The site on this Clostridium nicotinamide-nucleotide amidohydrolase family protein posed a problem of mixed chemistry. Its helices and strand interspersed hydrophobic and charged side chains, so a binder had to cover greasy surface without burying unpaired charges.

Target sequence: MEKINKICNILIKKNLSIAAAESLTGGMISSEIVSIPGVSSIFKEGIVAYSKDAKINRLNIPRDVIEKFSDVSHQVAELMANNVAKISGARIGISTTGNAGPAGDPVGLVYIGISIDGISYIKELNLNGSRQEIRQETVNILFDTLYKKIKEI

Starting binder, a nanobody: QVQLVESGGGSVQPGESLRLSCQASGRLADFIAVAWYRQAPGKQRELVARIWDFGSEFYGDSAWGRFTISRDNTRNTVYLQMTSLNVEDTAVYYCNGYRRPGPNSGKFNEYWGRGTQVTVSS

In silico complex, binder last:
Amino acid sequence: MEKINKICNILIKKNLSIAAAESLTGGMISSEIVSIPGVSSIFKEGIVAYSKDAKINRLNIPRDVIEKFSDVSHQVAELMANNVAKISGARIGISTTGNAGPAGDPVGLVYIGISIDGISYIKELNLNGSRQEIRQETVNILFDTLYKKIKEI
Amino acid sequence: QVQLVESGGGSVQPGESLRLSCQASGRLADFIAVAWYRQAPGKQRELVARIWDFGSEFYGDSAWGRFTISRDNTRNTVYLQMTSLNVEDTAVYYCNGYRRPGPNSGKFNEYWGRGTQVTVSS
């Protein structure tokens, strides 16, 4: 909560527009962002692309990329972040995709992506816990990472 | 048979620039993605930059703001323009590509070049 306030204040002050493409987090990231007053100036779009077809049709991710790499991959997280930014006209795109469980191989494998002006940063996570704990920890780590990256701009 | 061949490596001093080339022996247009990786002695191989056939670009932390990847399908070549080089950029640089299968192939193939050495030293 305190971290998201700092993030949104930096985004507003630096006029850094942002969009989110969420899979396993199901809108939790977008929900945290919109909880901060004044973000309508910088938050362009949140897309919950939970199925492979949604990633293909809504985020313009090629079907053969998903088939080759899986939708839980460095490559798909990279494209989700980059493409949501391009689609929305945002300077920053963020993405989450992974296996929150109880199904998935392996459970806890998560990729988060951050694209800034077409330059992407991807992080692989290997998380433990229940489905909700994995989803929440993904959100926490994405915001920690985003905070560090936007301070460097 | 399709190959990726790197060139343009060499020795430079800190602060100088270097342009690497990755030439595809087949049609570069058949590759959905081409990337540059590097591996310094004793380090894990790291992704430096990637370019997709639809124009999207990725840059790793080490390349951010200093390197530019580009793709020229008419010359069957992907370039990595490196500027403001420092000693930490010393590594073997590898070209990597993912080629879409042909009409009757069904296989999505990964290709690696043999690498080109970049050395940055005073």

All structures came from modelling, and effects on binding were predicted from them rather than measured. Numbering is sequential along each chain, not by an antibody scheme. Each design was compared with its parent, the best design up to that point.

## Design 1: Position 108

With leucine in place of Phe108 in the binder's CDR3, the predicted result was a large improvement in binding. Phenylalanine had touched only target Lys68, through packing and a backbone hydrogen bond. Leucine lost that bond but lay against target Asp64, Val65 and Lys68, suggesting that its smaller, branched side chain fitted this helix better. Further away, binder Glu57 gained backbone hydrogen bonds to target Gly118 and Ser120. This design became the parent.

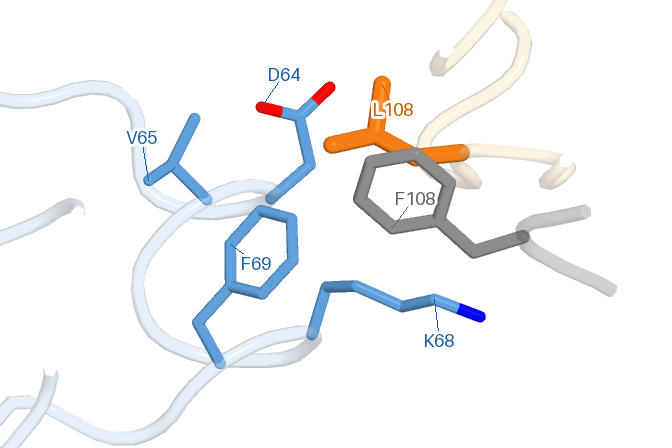
Leucine (orange) in place of Phe108 (gray), with target Asp64, Val65, Lys68 and Phe69 (blue). Each close-up shows one of several predicted models, with close polar atoms joined by dashes; the text counts only contacts that most of the models share.

## Design 2: Positions 106 and 108

After receiving tyrosine in place of Gly106 and phenylalanine in place of Leu108, the binder was predicted to hold far more loosely than the parent. It could not be placed reliably on the target, leaving no new contacts to interpret. Undoing the leucine probably contributed, while the tyrosine's own effect remained unknown.

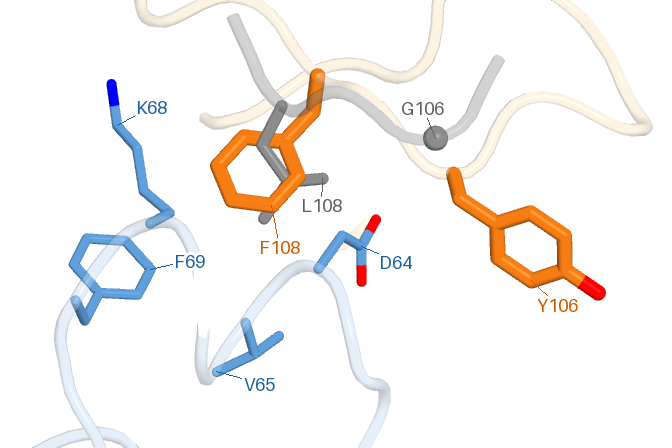
Tyrosine in place of Gly106 and phenylalanine in place of Leu108, with target Asp64, Val65 and Lys68.

## Design 3: Position 30

With arginine in place of Asp30, the binder's computed hold stayed about the same. Neither side chain at this CDR1 position made a lasting contact with the target, which probably explained why reversing the charge mattered little. The parent was kept.

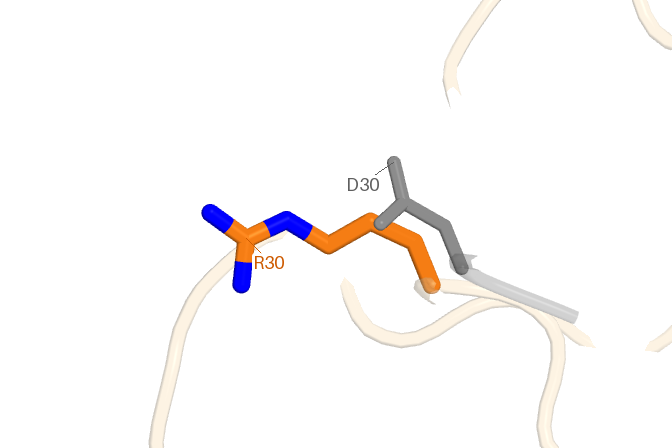
Arginine in place of Asp30, with no target residue near enough to show.

## Design 4: Position 52

The design with tyrosine in place of Trp52 was predicted to bind far less tightly than the parent. In CDR2, tryptophan had spanned target Val65, Gln75, Glu78 and Leu79 while hydrogen bonding to Glu78. The tyrosine design yielded no trustworthy bound structure and was dropped. Its single ring may have been too small to do both jobs.

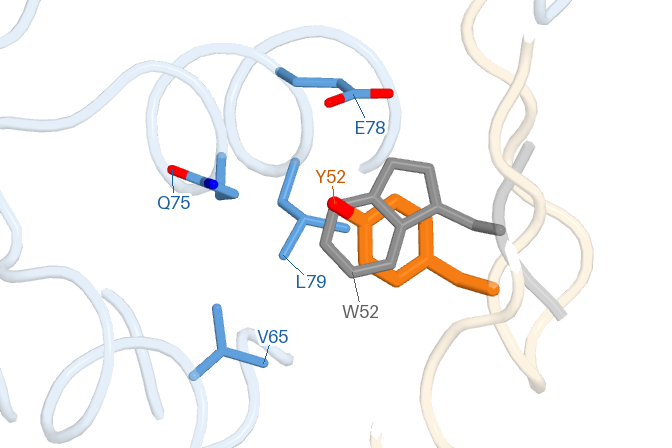
Tyrosine in place of Trp52, with target Val65, Gln75, Glu78 and Leu79.

## Design 5: Position 58

Putting valine in place of Phe58 resulted in essentially no change in predicted binding. The ring had rested on target His74, Tyr121 and Ile122, whereas valine met Glu78, Ser120 and Ile122. Binder Leu47 now reached target His74, and binder Arg50 gained packing, perhaps offsetting the losses. Phenylalanine stayed.

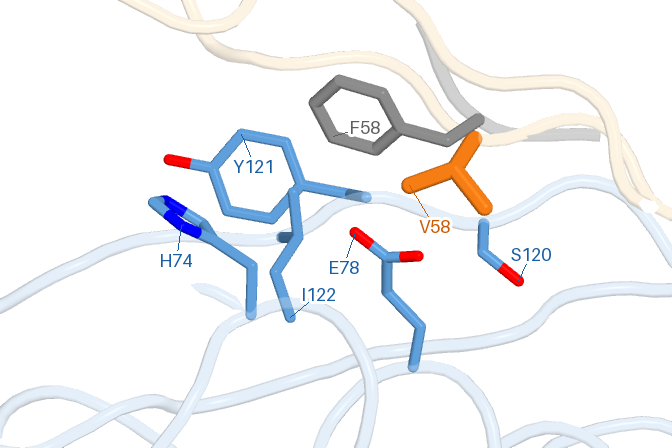
Valine in place of Phe58, with target His74, Glu78, Tyr121 and Ile122.

## Design 6: Positions 50 and 106

After taking leucine in place of Arg50 and histidine in place of Gly106, the binder was expected to hold far more loosely. Arginine had formed a salt bridge with target Glu78 and a hydrogen bond to target His74, while leucine merely leaned on target Gln75. Histidine, like glycine, only grazed the target. Depriving Glu78 of its positive partner was a plausible cause, but the changes were not tested separately. Neither was kept.

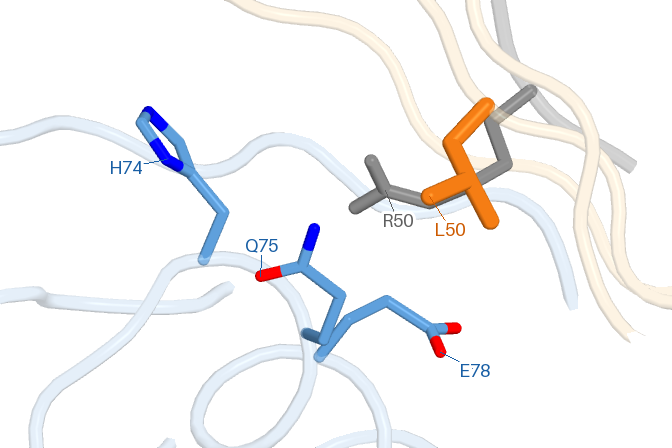
Leucine in place of Arg50, with target His74, Gln75 and Glu78.

## Design 7: Position 59

With aspartate in place of Tyr59, the modelled hold loosened. Aspartate still touched target Ile119 and added a backbone hydrogen bond to target Ser120, but binder Trp64 lost its hydrogen bond to target Glu152. A carboxylate, which prefers water, was probably a poorer neighbor for isoleucine than a ring. Tyrosine was retained.

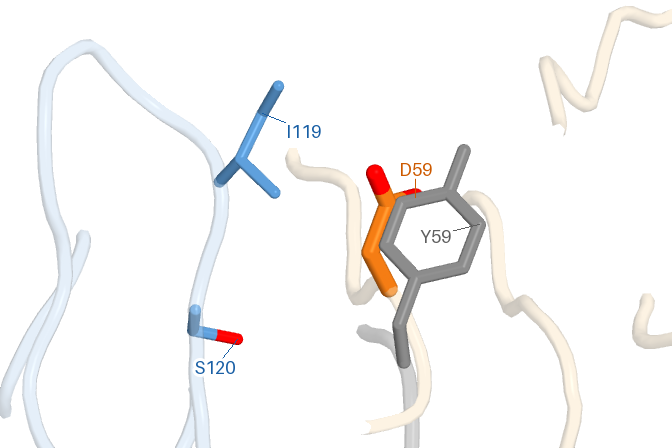
Aspartate in place of Tyr59, with target Ile119 and Ser120.

## Design 8: Position 56

The design with asparagine in place of Ser56 was predicted to bind about as tightly as the parent. Both residues sat against target Asn82, but only serine hydrogen bonded to target Glu78, so that bond appeared to be worth little. The change was not adopted.

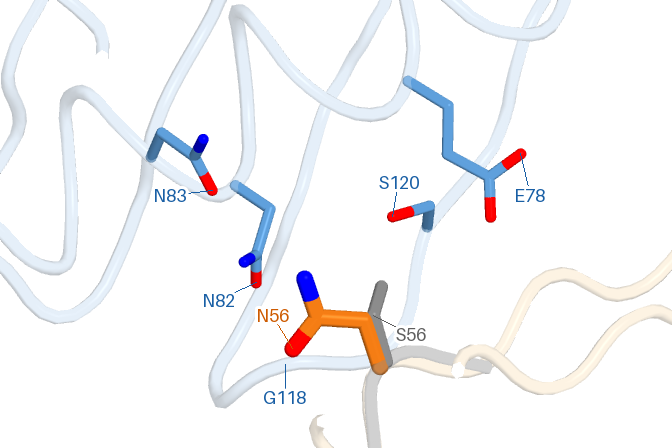
Asparagine in place of Ser56, with target Glu78 and Asn82.

## Design 9: Positions 57 and 100

Tyrosine in place of Glu57, together with asparagine in place of Arg100, resulted in a predicted loss of binding. Tyrosine preserved the backbone bonds to target Gly118 and Ser120 and added contact with Ile119. Asparagine reduced a salt bridge with target Asp64 to a hydrogen bond, and binder Leu108 came away from target Lys68. The CDR3 losses may have outweighed the gains, though neither change was isolated. Both were discarded.

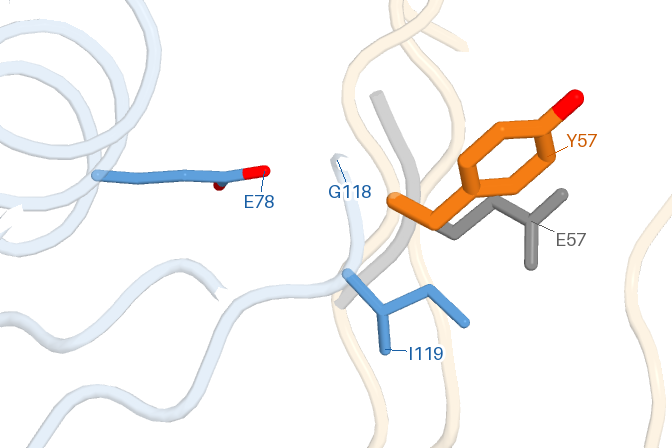
Tyrosine in place of Glu57, with target Glu78, Gly118 and Ile119.

## Design 10: Position 56

After receiving alanine in place of Ser56, the binder was predicted to hold more tightly than the parent. Alanine stayed against target Asn82 and gave up the hydrogen bond to target Glu78. Binder Phe58 now reached Glu78, and binder Glu57 gained a hydrogen bond with target Ser120. Removing a hydroxyl from water costs energy, so a small methyl group may have been cheaper to bury while letting its neighbors settle. This design became the parent.

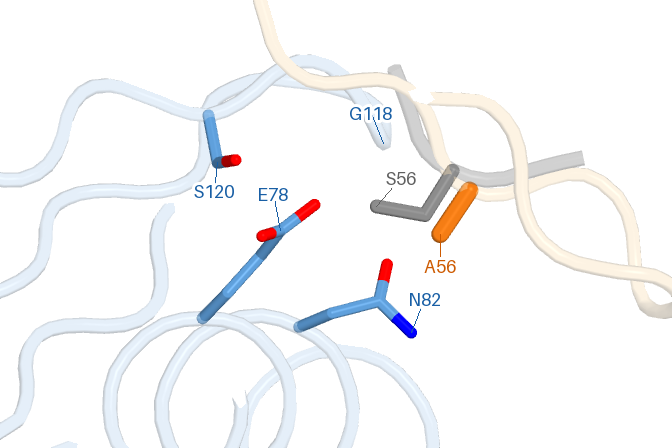
Alanine in place of Ser56, with target Glu78, Asn82 and Ser120.

## Design 11: Position 58

With glutamine in place of Phe58, the computed hold loosened greatly. Glutamine kept contact with target Glu78 and Ile122, but lost Tyr121 and exchanged packing against His74 for a hydrogen bond. In this parent, a flexible amide apparently could not stand in for the hydrophobic ring, and it was rejected.

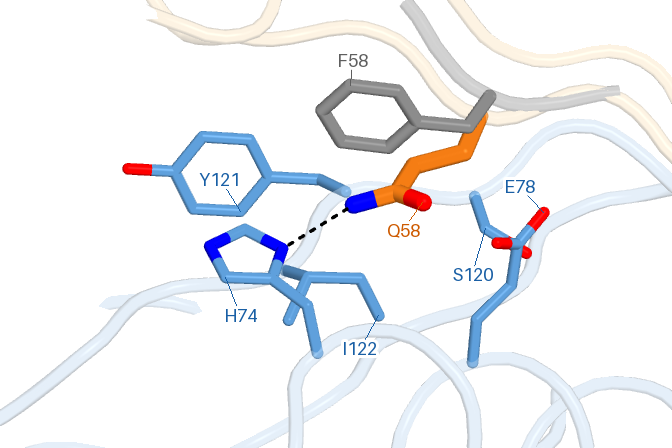
Glutamine in place of Phe58, with target His74, Glu78, Tyr121 and Ile122.

## Design 12: Position 58

The design with isoleucine in place of Phe58 was predicted to bind far less tightly and was not kept. Isoleucine touched target Glu78 and Ile122 but not His74 or Tyr121, and binder Arg50 lost its hydrogen bond to His74. Valine had suffered similar losses without penalty, so the contacts did not fully explain the difference. Valine had, however, been tested in the earlier parent, which carried Ser56.

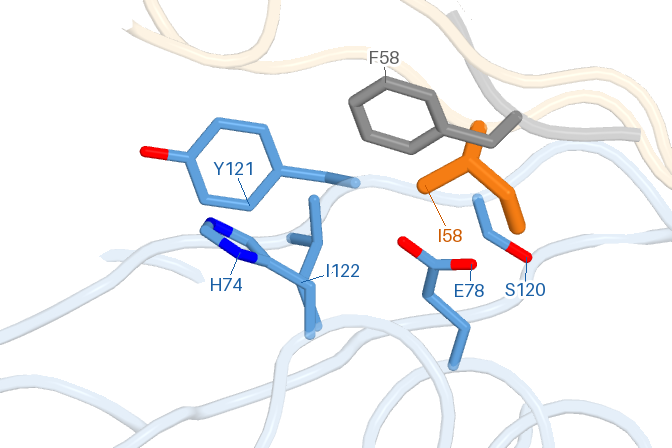
Isoleucine in place of Phe58, with target His74, Glu78, Tyr121 and Ile122.

## Design 13: Positions 56 and 58

Combining threonine in place of Ala56 with isoleucine in place of Phe58 resulted in a large predicted loss of binding. Threonine still met target Asn82, isoleucine again missed target His74 and Tyr121, and binder Glu57 lost its backbone bond to target Gly118. Isoleucine alone had already been costly, and threonine did not rescue it. The parent stood.

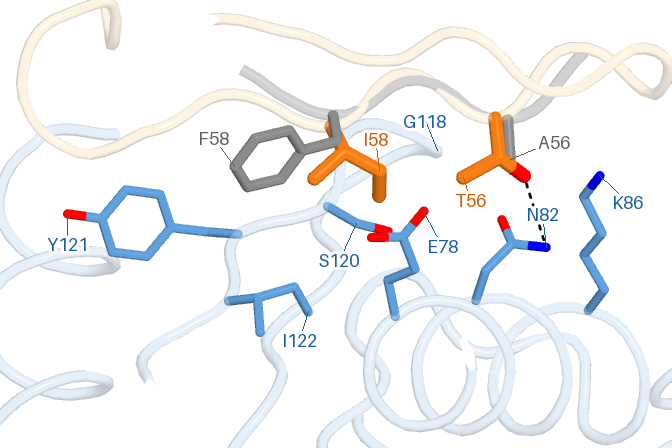
Threonine in place of Ala56 and isoleucine in place of Phe58, with target Glu78, Asn82 and Ser120.

## Design 14: Positions 54 and 57

After taking isoleucine in place of Phe54 and arginine in place of Glu57, the binder was expected to hold more tightly. Phenylalanine had rested on target Leu79, which isoleucine only brushed. Arginine kept glutamate's contacts with target Gly118, Ile119 and Ser120. Binder Arg50 gained packing against target Glu78, while binder Tyr59 lost a backbone bond to target Ser120. These shifts did not clearly explain the gain. Reversing a negative charge near Glu78 may have helped, but neither change could be credited alone. Both passed into the new parent.

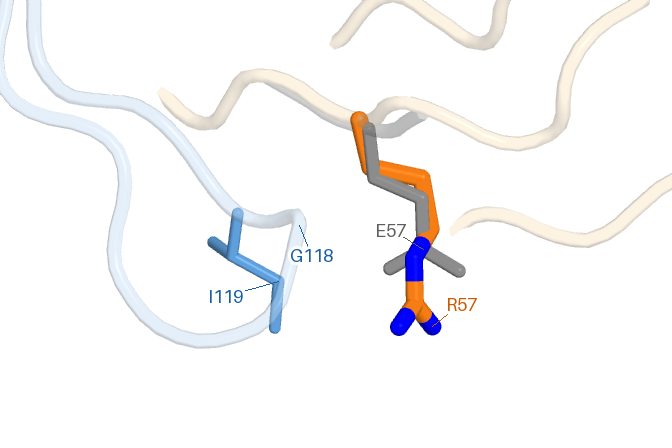
Arginine in place of Glu57, with target Gly118 and Ile119.

## Design 15: Position 104

With serine in place of Asn104, the predicted hold remained about the same. Neither residue at this CDR3 position engaged the target consistently, and binder Phe58 lost contact with target Tyr121 at no evident cost. The parent was kept.

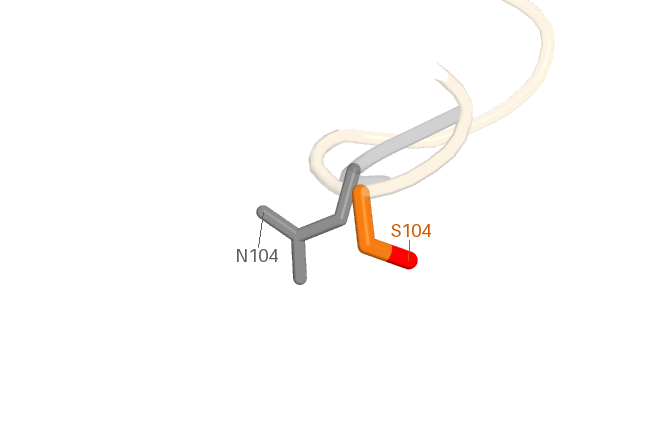
Serine in place of Asn104, with no target residue near enough to show.

## What the predictions favored

Design 14 was the best overall, with a confidently modelled interface and far better predicted binding than the starting nanobody. It differed from the start in carrying Ile54, Ala56, Arg57 and Leu108.

Final sequence: QVQLVESGGGSVQPGESLRLSCQASGRLADFIAVAWYRQAPGKQRELVARIWDIGARFYGDSAWGRFTISRDNTRNTVYLQMTSLNVEDTAVYYCNGYRRPGPNSGKLNEYWGRGTQVTVSS

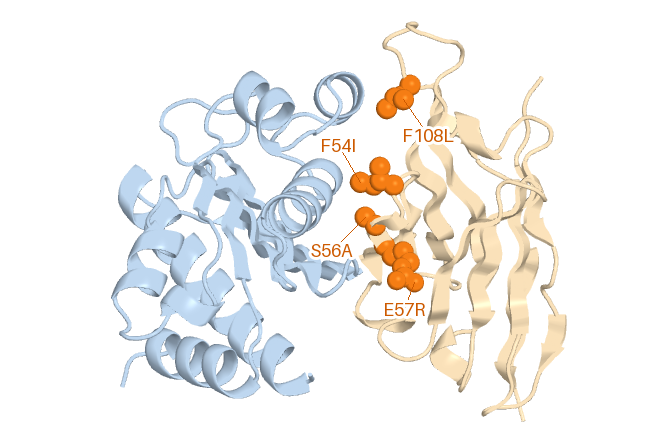
The final complex, with the target pale blue, the binder pale orange and the changed side chains as orange spheres.

The predictions favored an interface centered on CDR2. Binder Trp52 supplied a broad ring over target Val65 and Leu79 and a hydrogen bond to target Glu78, whose charge was paired by binder Arg50. Binder position 56 did best with a small, nonpolar side chain, and position 57 bonded through its backbone to target Gly118 and Ser120, with Arg57 and Ile54 supported only as a pair. Phenylalanine was the safest choice at binder position 58, and binder Tyr59 and Trp64 gave target Ile119 aromatic cover. In CDR3, the predictions preferred leucine to phenylalanine at 108, with binder Tyr98 against target Lys68 and Phe69, and binder Arg100 paired with target Asp64.

They argued against a smaller ring at binder position 52, glutamine or isoleucine at 58, and aspartate at 59. Less certainly, since each was tested alongside another change, they also argued against giving up the salt bridges of binder Arg50 and Arg100.